The target is a GIY-YIG domain-containing protein from Katanobacteria.

Target sequence: MYHVYLLKDDSSKLYLGYSRNLKLAMDQHLHGKIAATRRMNNPFLYYYESYDDEHIAKEREKDLKSYGQSYSDLLKRIQLHIV

Starting antibody Fv, each chain numbered sequentially: VH: EVQLQESGPSLVKPSQTLSLTCSVTGDSITDGKQSWIRKFPGNKLEYMGYIRPSGQIYYHPSLKSRISITRDTSKNQHYLQLSSVTTEDTATYYCANHYDGYWGEGTLVTVSA VL: DIVLTQSPATLSVTPGDSVSLSCRASQSIFFVLHWYQQKSHESPRLLIKYADELLSGIPSRFSGSGSGTDFTLSINSVETEDFGMYFCQQLHRTPYTFGGGTKLEIK

The two are predicted to dock like this:
Amino acid sequence: MYHVYLLKDDSSKLYLGYSRNLKLAMDQHLHGKIAATRRMNNPFLYYYESYDDEHIAKEREKDLKSYGQSYSDLLKRIQLHIV
Amino acid sequence: EVQLQESGPSLVKPSQTLSLTCSVTGDSITDGKQSWIRKFPGNKLEYMGYIRPSGQIYYHPSLKSRISITRDTSKNQHYLQLSSVTTEDTATYYCANHYDGYWGEGTLVTVSA
Amino acid sequence: DIVLTQSPATLSVTPGDSVSLSCRASQSIFFVLHWYQQKSHESPRLLIKYADELLSGIPSRFSGSGSGTDFTLSINSVETEDFGMYFCQQLHRTPYTFGGGTKLEIK
Repeated sequence: MYHVYLLKDDSSKLYLGYSRNLKLAMDQHLHGKIAATRRMNNPFLYYYESYDDEHIAKEREKDLKSYGQSYSDLLKRIQLHIV
Repeated sequence: EVQLQESGPSLVKPSQTLSLTCSVTGDSITDGKQSWIRKFPGNKLEYMGYIRPSGQIYYHPSLKSRISITRDTSKNQHYLQLSSVTTEDTATYYCANHYDGYWGEGTLVTVSA
Repeated sequence: DIVLTQSPATLSVTPGDSVSLSCRASQSIFFVLHWYQQKSHESPRLLIKYADELLSGIPSRFSGSGSGTDFTLSINSVETEDFGMYFCQQLHRTPYTFGGGTKLEIK
């Protein structure tokens, strides 16, 4: 399985990540082993998507990391689902 | 080999401040979050708070007005203070490494007149 | 706050029985759930991280499963040293919370 995920922190900062092992990635983030998220204030898993095809997952990651319409639409969908 | 040991008084009077020390050996307290947890009579566990390597602190909301967590990195110790205690604060107090599952032996603190 | 409800409160079993302990979360915690064992007069011992990751040195008769809101700790063929209290803990969102525990006792 191949995962595209978002972390959020208590200051509402977001991080978009990719991993083949989401539990290991979360453990590394929580222990401060990932420089990009080490300064986040209590990061937690906010959202993830899992794919059984790496090509599809990498294309999804690339599309979301452009921080364009797909990313904006995803954030809106997550917020509506939580409310 | 990581070892944590709680120390402090076993008996505290109501309205006083409970003060405990966690002494850590085998690892630096700046390498991960350091936590305080307590276990009440009846086996209920409560996560009280932590201090991060950066010095940033979290307190359980129900304790926020009475709790203080501090540290001395030169002694590799961190500390718990709980003010205005009542008999409901009677519990076994543990210090722990937040994510790696190393806990101290625990120290029973009884709050009694 | 995320409430963790453990059931049953007590399990009475004979050594050799296989058992399952339940932990249910009041909202999704994804997989960010740990399992602890606490024997009389001892500190809690971490058995399982992230729902299903068995820690080194923990016997293979222990296993974990579940995600979202429903989690299970399984012990295949209980041994006499397994009797004691079992707690689940969520580390998804503060305040971090524990379940009320399941006491595993000899029948």

All structures and outcomes here are computed predictions, not measurements.

## Round 1: Light 93

In what direction, if any, does light R93S move predicted binding?

Result: Sharply downward. In light CDR3, serine still rests against target Phe44, as arginine does, and heavy Tyr58 gains contact with target Asn42. The contacts do not explain so large a drop.

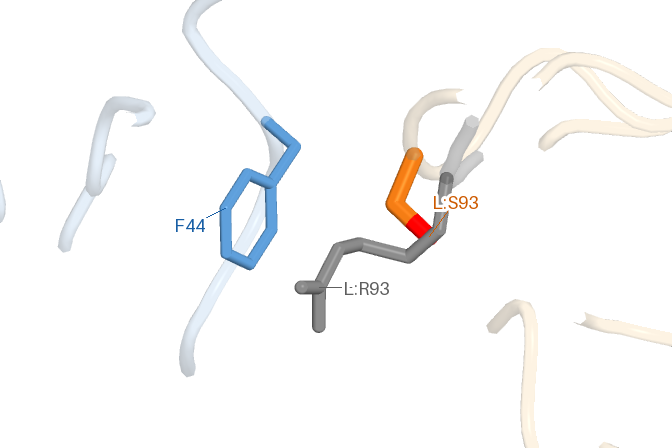
Light R93S beside target Phe44, with the old side chain gray, the new one orange and target residues blue. Dashes in these pictures mark polar contacts in a single prediction; some don't hold up in repeat predictions, and the text doesn't count them.

## Round 2: Light 31 and 52

How do light F31V and D52Y affect predicted recognition?

Result: Recognition suffers badly. The variant cannot be placed reliably on the target. In the reference, light Phe31 covers target Leu22, Lys23, Met26 and Leu45, while light Asp52 forms a salt bridge with Lys23. Losing the ring, the charge or both may be responsible.

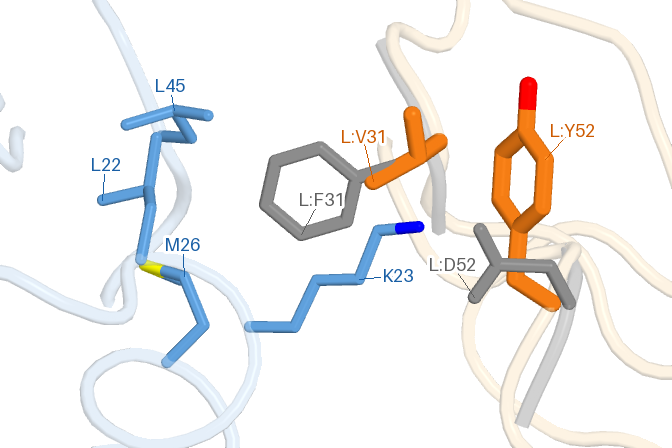
Light F31V and D52Y, overlaid on the reference pose, with target Leu22, Lys23, Met26 and Leu45.

## Round 3: Heavy 58

Does heavy Y58S weaken predicted binding?

Result: No, it strengthens it, and the variant becomes the reference. This CDR2 tyrosine has no consistent target contact, whereas serine grazes target Asn42. A small polar side chain may fit better beside that loop.

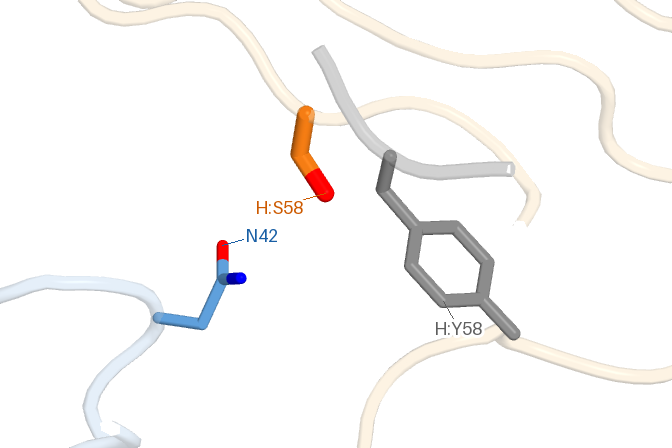
Heavy Y58S near target Asn42.

## Round 4: Heavy 33, 57, 99 and light 32

With heavy K33R, I57T and Y99K plus light V32F, is predicted binding at least as good as the reference's?

Result: Yes, it is better, and all four replacements carry forward. Heavy Arg33 lies against target Leu30 and His31 and hydrogen-bonds to Leu30's backbone, where lysine only grazed. Light Phe32 covers target Met26 and Leu45, a greasy patch beyond valine's reach. Heavy Lys99 trades tyrosine's packing for a backbone hydrogen bond to target His31, despite nearing the like-charged target Lys33. Heavy 57 stays out of contact. No single replacement can claim the gain.

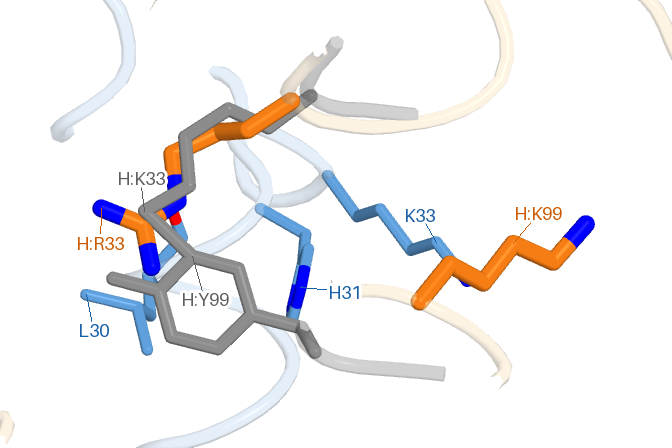
Heavy Y99K and K33R with target Leu30, His31 and Lys33.

## Round 5: Light 53

Which way does light E53I shift predicted binding?

Result: It stays about level, and the reference stands. Both side chains lie along target Lys23, suggesting that this CDR2 position needs no negative charge.

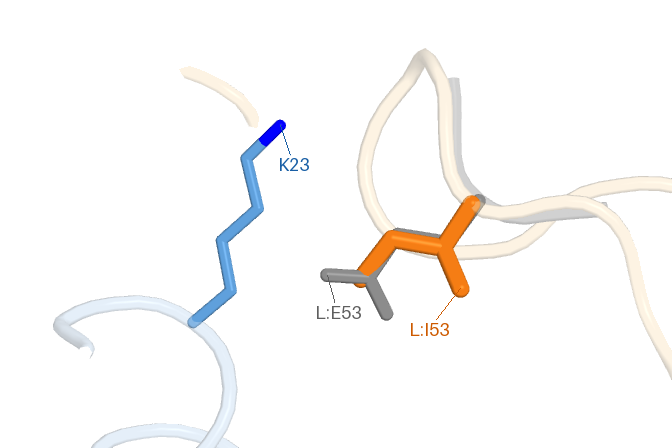
Light E53I beside target Lys23.

## Round 6: Heavy 54 and light 32, 50, 93

What do heavy S54T and light F32Y, Y50D and R93K do to modelled recognition?

Result: It deteriorates greatly. Light Asp50 loses tyrosine's packing and hydrogen bond with target Asp27, and may repel that acid. The other three replacements keep their contacts, though heavy-chain hydrogen bonds rearrange. Position 50 is a plausible cause, but it is not tested alone.

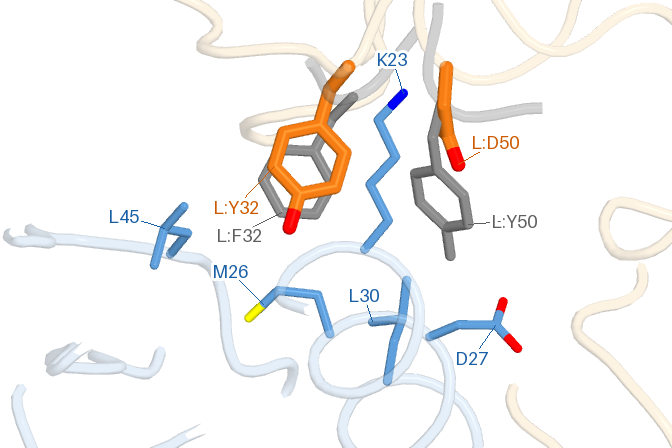
Light Y50D and F32Y with target Lys23, Met26, Asp27 and Leu45.

## Round 7: Heavy 31, 32 and light 50, 91

Do heavy D31L and G32D with light Y50F and L91R make a weaker predicted binder?

Result: Yes, weaker. Light Phe50 keeps the ring contacts but lacks the hydroxyl that bonds to target Asp27, and light Arg91 loses leucine's faint touch on target Leu30. Heavy Leu31 grazes target His31 and heavy Asp32 hydrogen-bonds to it, apparently without compensating.

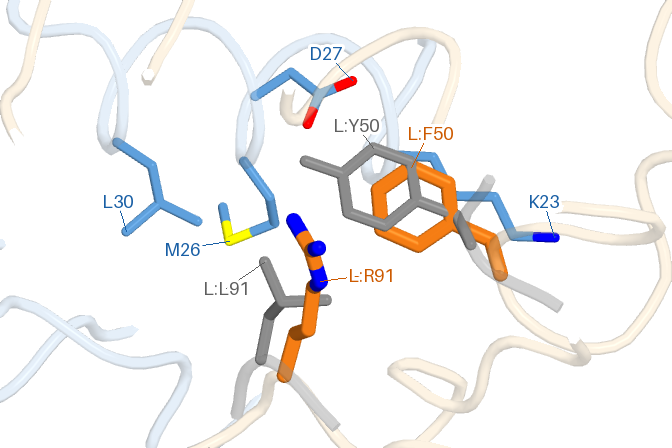
Light Y50F and L91R with target Lys23, Asp27 and Leu30.

## Round 8: Heavy 31 and light 53

Is heavy D31R with light E53I predicted to keep up with the reference?

Result: Yes, it roughly matches the reference, which is retained. Light Ile53 again lies along target Lys23. Heavy 31 shifts from brushing target Lys33 to brushing His31, perhaps too peripheral a role for charge reversal to matter.

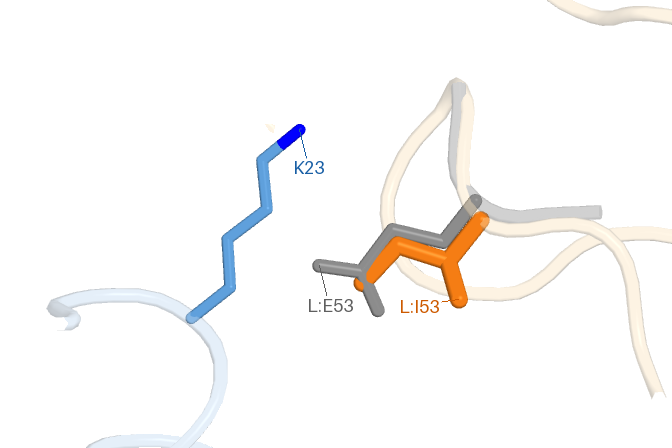
Light E53I against target Lys23.

## Round 9: Heavy 56

Where does heavy Q56Y take predicted binding?

Result: Essentially nowhere, so it is not kept. In heavy CDR2, glutamine skims the target from Arg38 to Asn41, while tyrosine settles against Arg39. Heavy Lys99 loses both its bond to target His31 and its closeness to target Lys33. These changes may cancel.

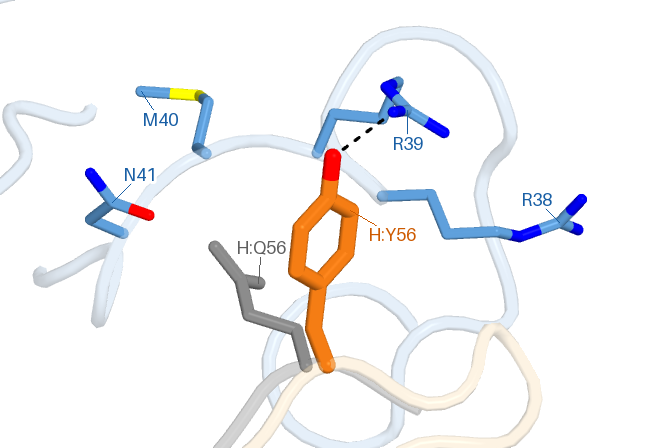
Heavy Q56Y with target Arg38, Arg39, Met40 and Asn41.

## Round 10: Heavy 32 and light 30

How does predicted recognition respond to heavy G32S and light F30R?

Result: It suffers. Light Arg30 keeps phenylalanine's contacts with target Leu45 and Tyr48 and adds hydrogen bonds to the backbone of Leu45 and Tyr46, but light His92 loses its own bond to Leu45. Heavy 32 still only grazes target His31. Polar contacts may be a poor substitute for a ring on this strand.

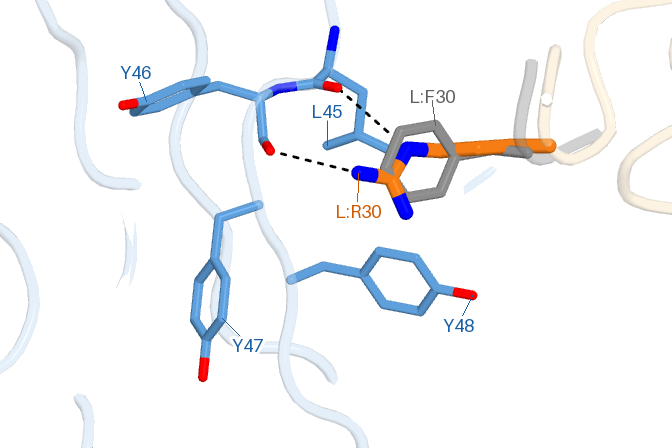
Light F30R along target Leu45, Tyr46, Tyr47 and Tyr48.

## Round 11: Heavy 52 and light 32, 52, 94

Do heavy R52F and light F32Y, D52E and T94N weaken predicted binding?

Result: Yes, severely. No dependable binding arrangement emerges. In the reference, heavy Arg52 hydrogen-bonds to the backbone of target Arg38 and Met40, which phenylalanine's side chain cannot do. The light replacements alter contacts with target Met26, Leu45, Lys23 and Asn42, so the cause remains unresolved.

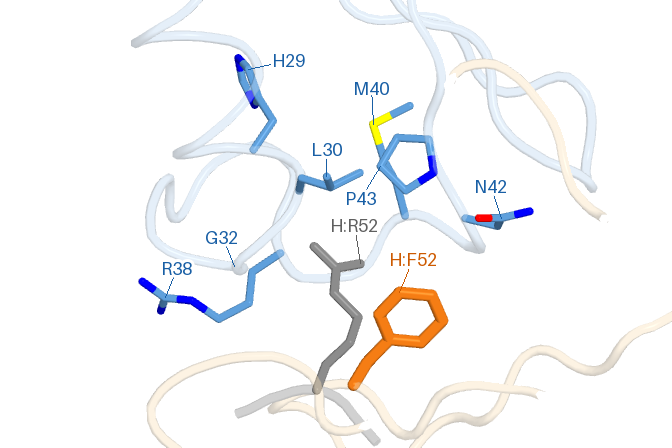
Heavy R52F with target residues including Leu30, Arg38, Met40 and Asn42.

## Round 12: Heavy 56 and 98

Do heavy Q56G and H98D meet the reference's standard of predicted binding?

Result: Yes, they surpass it, giving a new reference. Heavy Gly56 gives up glutamine's faint contacts, and heavy Asp98 grazes target His31, as histidine did. Heavy Arg33 gains a backbone hydrogen bond to His31, while heavy Lys99 loses one and no longer crowds target Lys33. Reduced repulsion might help, though the same relief brings no gain in round 9.

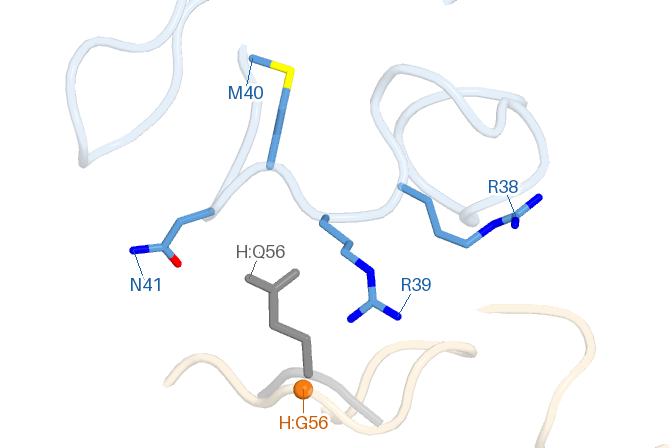
Heavy Q56G with target Arg38, Arg39, Met40 and Asn41.

## Round 13: Heavy 33

In what direction does heavy R33V push predicted binding?

Result: It stays put, and Arg33 is retained. Valine keeps contact with target His31 but loses arginine's hydrogen bonds. Heavy Arg52 now bonds to the backbone of target His29 and Leu30, possibly filling in.

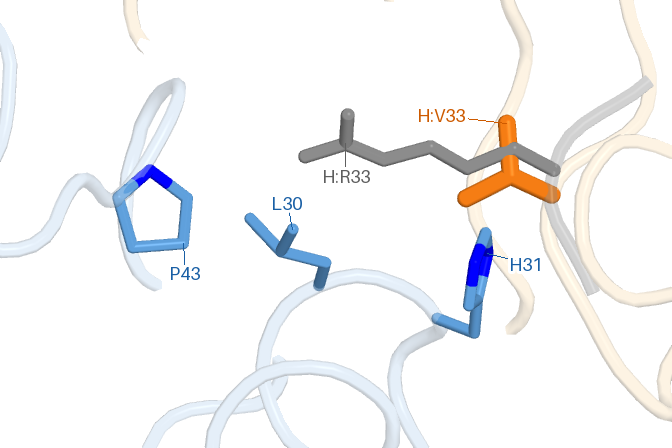
Heavy R33V with target Leu30, His31 and Pro43.

## Round 14: Heavy 58 and light 30, 32, 50

What becomes of modelled recognition with heavy S58T and light F30K, F32V and Y50N?

Result: It falls steeply. Light Val32 abandons target Met26 and Leu45, light Asn50 lets go of target Asp27, and light CDR3 loses contacts too. Heavy Thr58 and light Lys30 keep their predecessors' partners. Removing three aromatic rings probably leaves too little packing.

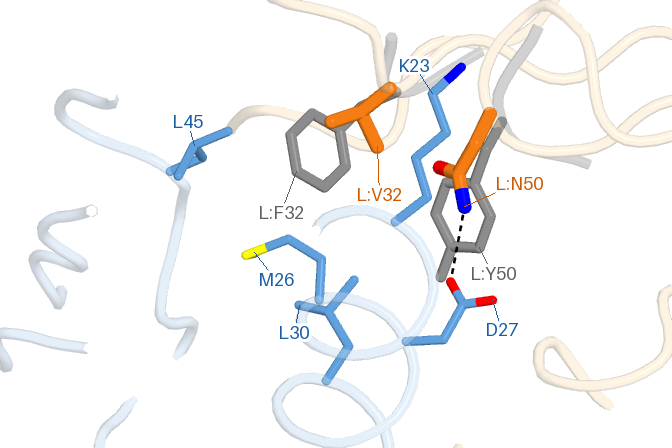
Light Y50N and F32V with target Lys23, Met26, Asp27 and Leu45.

## Round 15: Heavy 52 and light 30, 31, 91

Is the binder predicted to be weaker with heavy R52Y and light F30S, F31S and L91Q?

Result: Yes, much weaker. The two serines merely brush target Tyr48 and Lys23, surrendering the phenylalanines' broad hydrophobic contact. Heavy Tyr52 settles against target Leu30, Asn42 and Pro43, and light Gln91 against Leu30, but these gains seem unable to repay that loss.

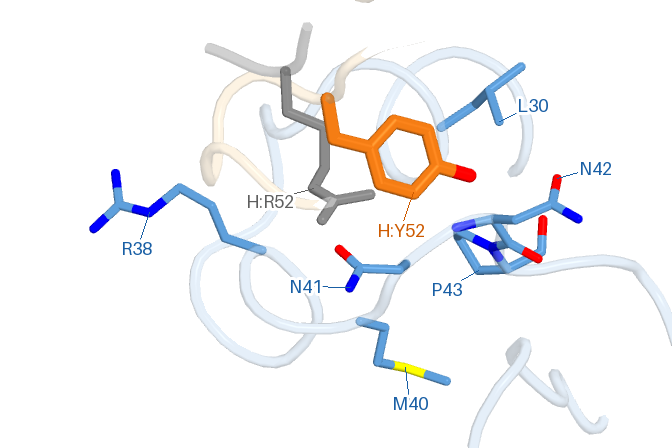
Heavy R52Y with target residues including Leu30, Asn42 and Pro43.

## Round 16: Heavy 54 and light 31, 52, 94

Can heavy S54N with light F31W, D52A and T94S equal the reference in predicted binding?

Result: No, the variant falls short. Light Trp31 reaches target Tyr48 but leaves Met26. Light Ala52 forfeits the salt bridge to target Lys23, and light Lys49 loses its bridge to target Asp27. These losses probably outweigh heavy Asn54's closer contact with target Arg38 and light Ser94's new hydrogen bond to target Asn42.

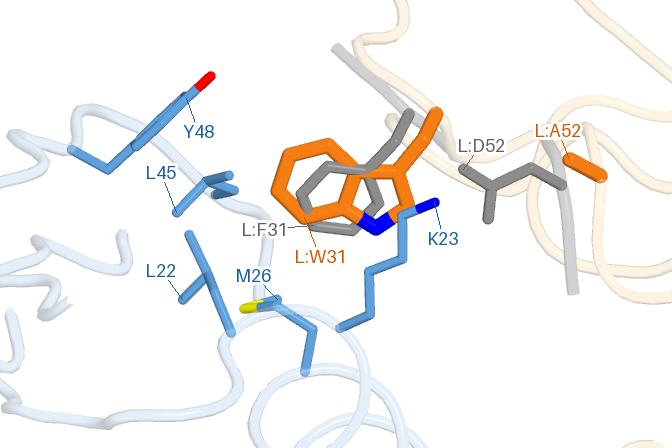
Light F31W and D52A with target Leu22, Lys23, Met26, Leu45 and Tyr48.

## Round 17: Heavy 98 and light 30, 50, 52

Which way do heavy D98A and light F30W, Y50N and D52W send predicted binding?

Result: Far downward. Light Trp30 extends to target Tyr47, but light Asn50 loses target Asp27, and heavy Ala98 loses its faint contact. Light Trp52 cannot form a salt bridge with target Lys23, although light Glu53 takes that over. Disruption along this target helix is a likely contributor.

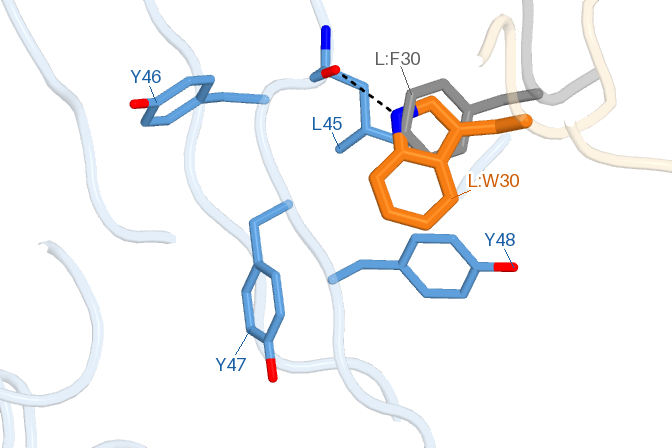
Light F30W along target Leu45, Tyr46, Tyr47 and Tyr48.

## Round 18: Heavy 99

How does heavy K99L affect predicted recognition?

Result: It looks essentially the same, and Lys99 stays. This CDR3 leucine adds target Leu30 to lysine's His31 contact, and heavy Asp100 bonds to His31. Heavy Arg33 loses its hydrogen bonds to both, perhaps evening the exchange.

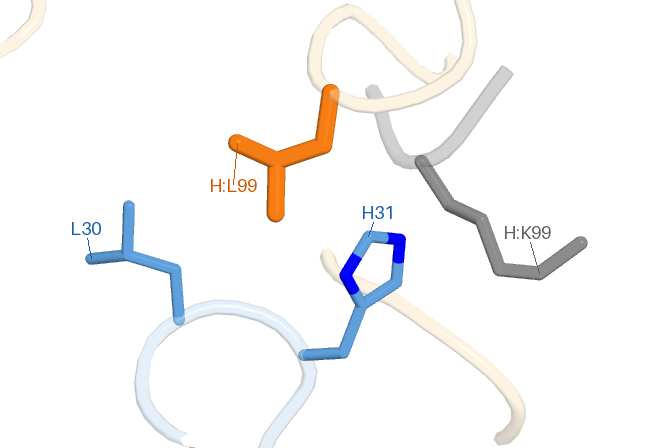
Heavy K99L with target Leu30 and His31.

## What the predictions favor

The best design comes from round 12 and carries heavy K33R, Q56G, I57T, Y58S, H98D and Y99K with light V32F. It is predicted to bind far better than the start, with a confidently modelled interface.

Final sequence: VH: EVQLQESGPSLVKPSQTLSLTCSVTGDSITDGRQSWIRKFPGNKLEYMGYIRPSGGTSYHPSLKSRISITRDTSKNQHYLQLSSVTTEDTATYYCANDKDGYWGEGTLVTVSA VL: DIVLTQSPATLSVTPGDSVSLSCRASQSIFFFLHWYQQKSHESPRLLIKYADELLSGIPSRFSGSGSGTDFTLSINSVETEDFGMYFCQQLHRTPYTFGGGTKLEIK

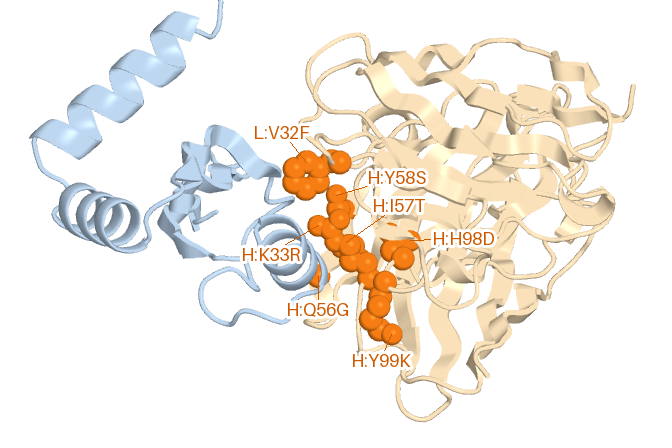
The final complex, with the target pale blue, the binder pale orange and side chains differing from the start as orange spheres.

The predictions favor phenylalanines at light 30, 31 and 32, covering the target's Leu22, Met26, Leu45 and Tyr48. Along the target helix, they favor light Tyr50 offering both ring and hydroxyl to Asp27, light Lys49 pairing with that same acid, and light Asp52 pairing with Lys23. The evidence for these preferences comes from contacts and combined replacements, so individual contributions remain uncertain.

Single replacements support keeping light Arg93 beside target Phe44 and a small polar serine at heavy 58 beside target Asn42. Heavy 33 and 99, facing target Leu30 and His31, accept either basic or aliphatic side chains, and light 53 tolerates losing its charge.

The predictions argue against shrinking the light-chain rings, breaking the charge pairs, or giving up established packing for extra hydrogen bonds.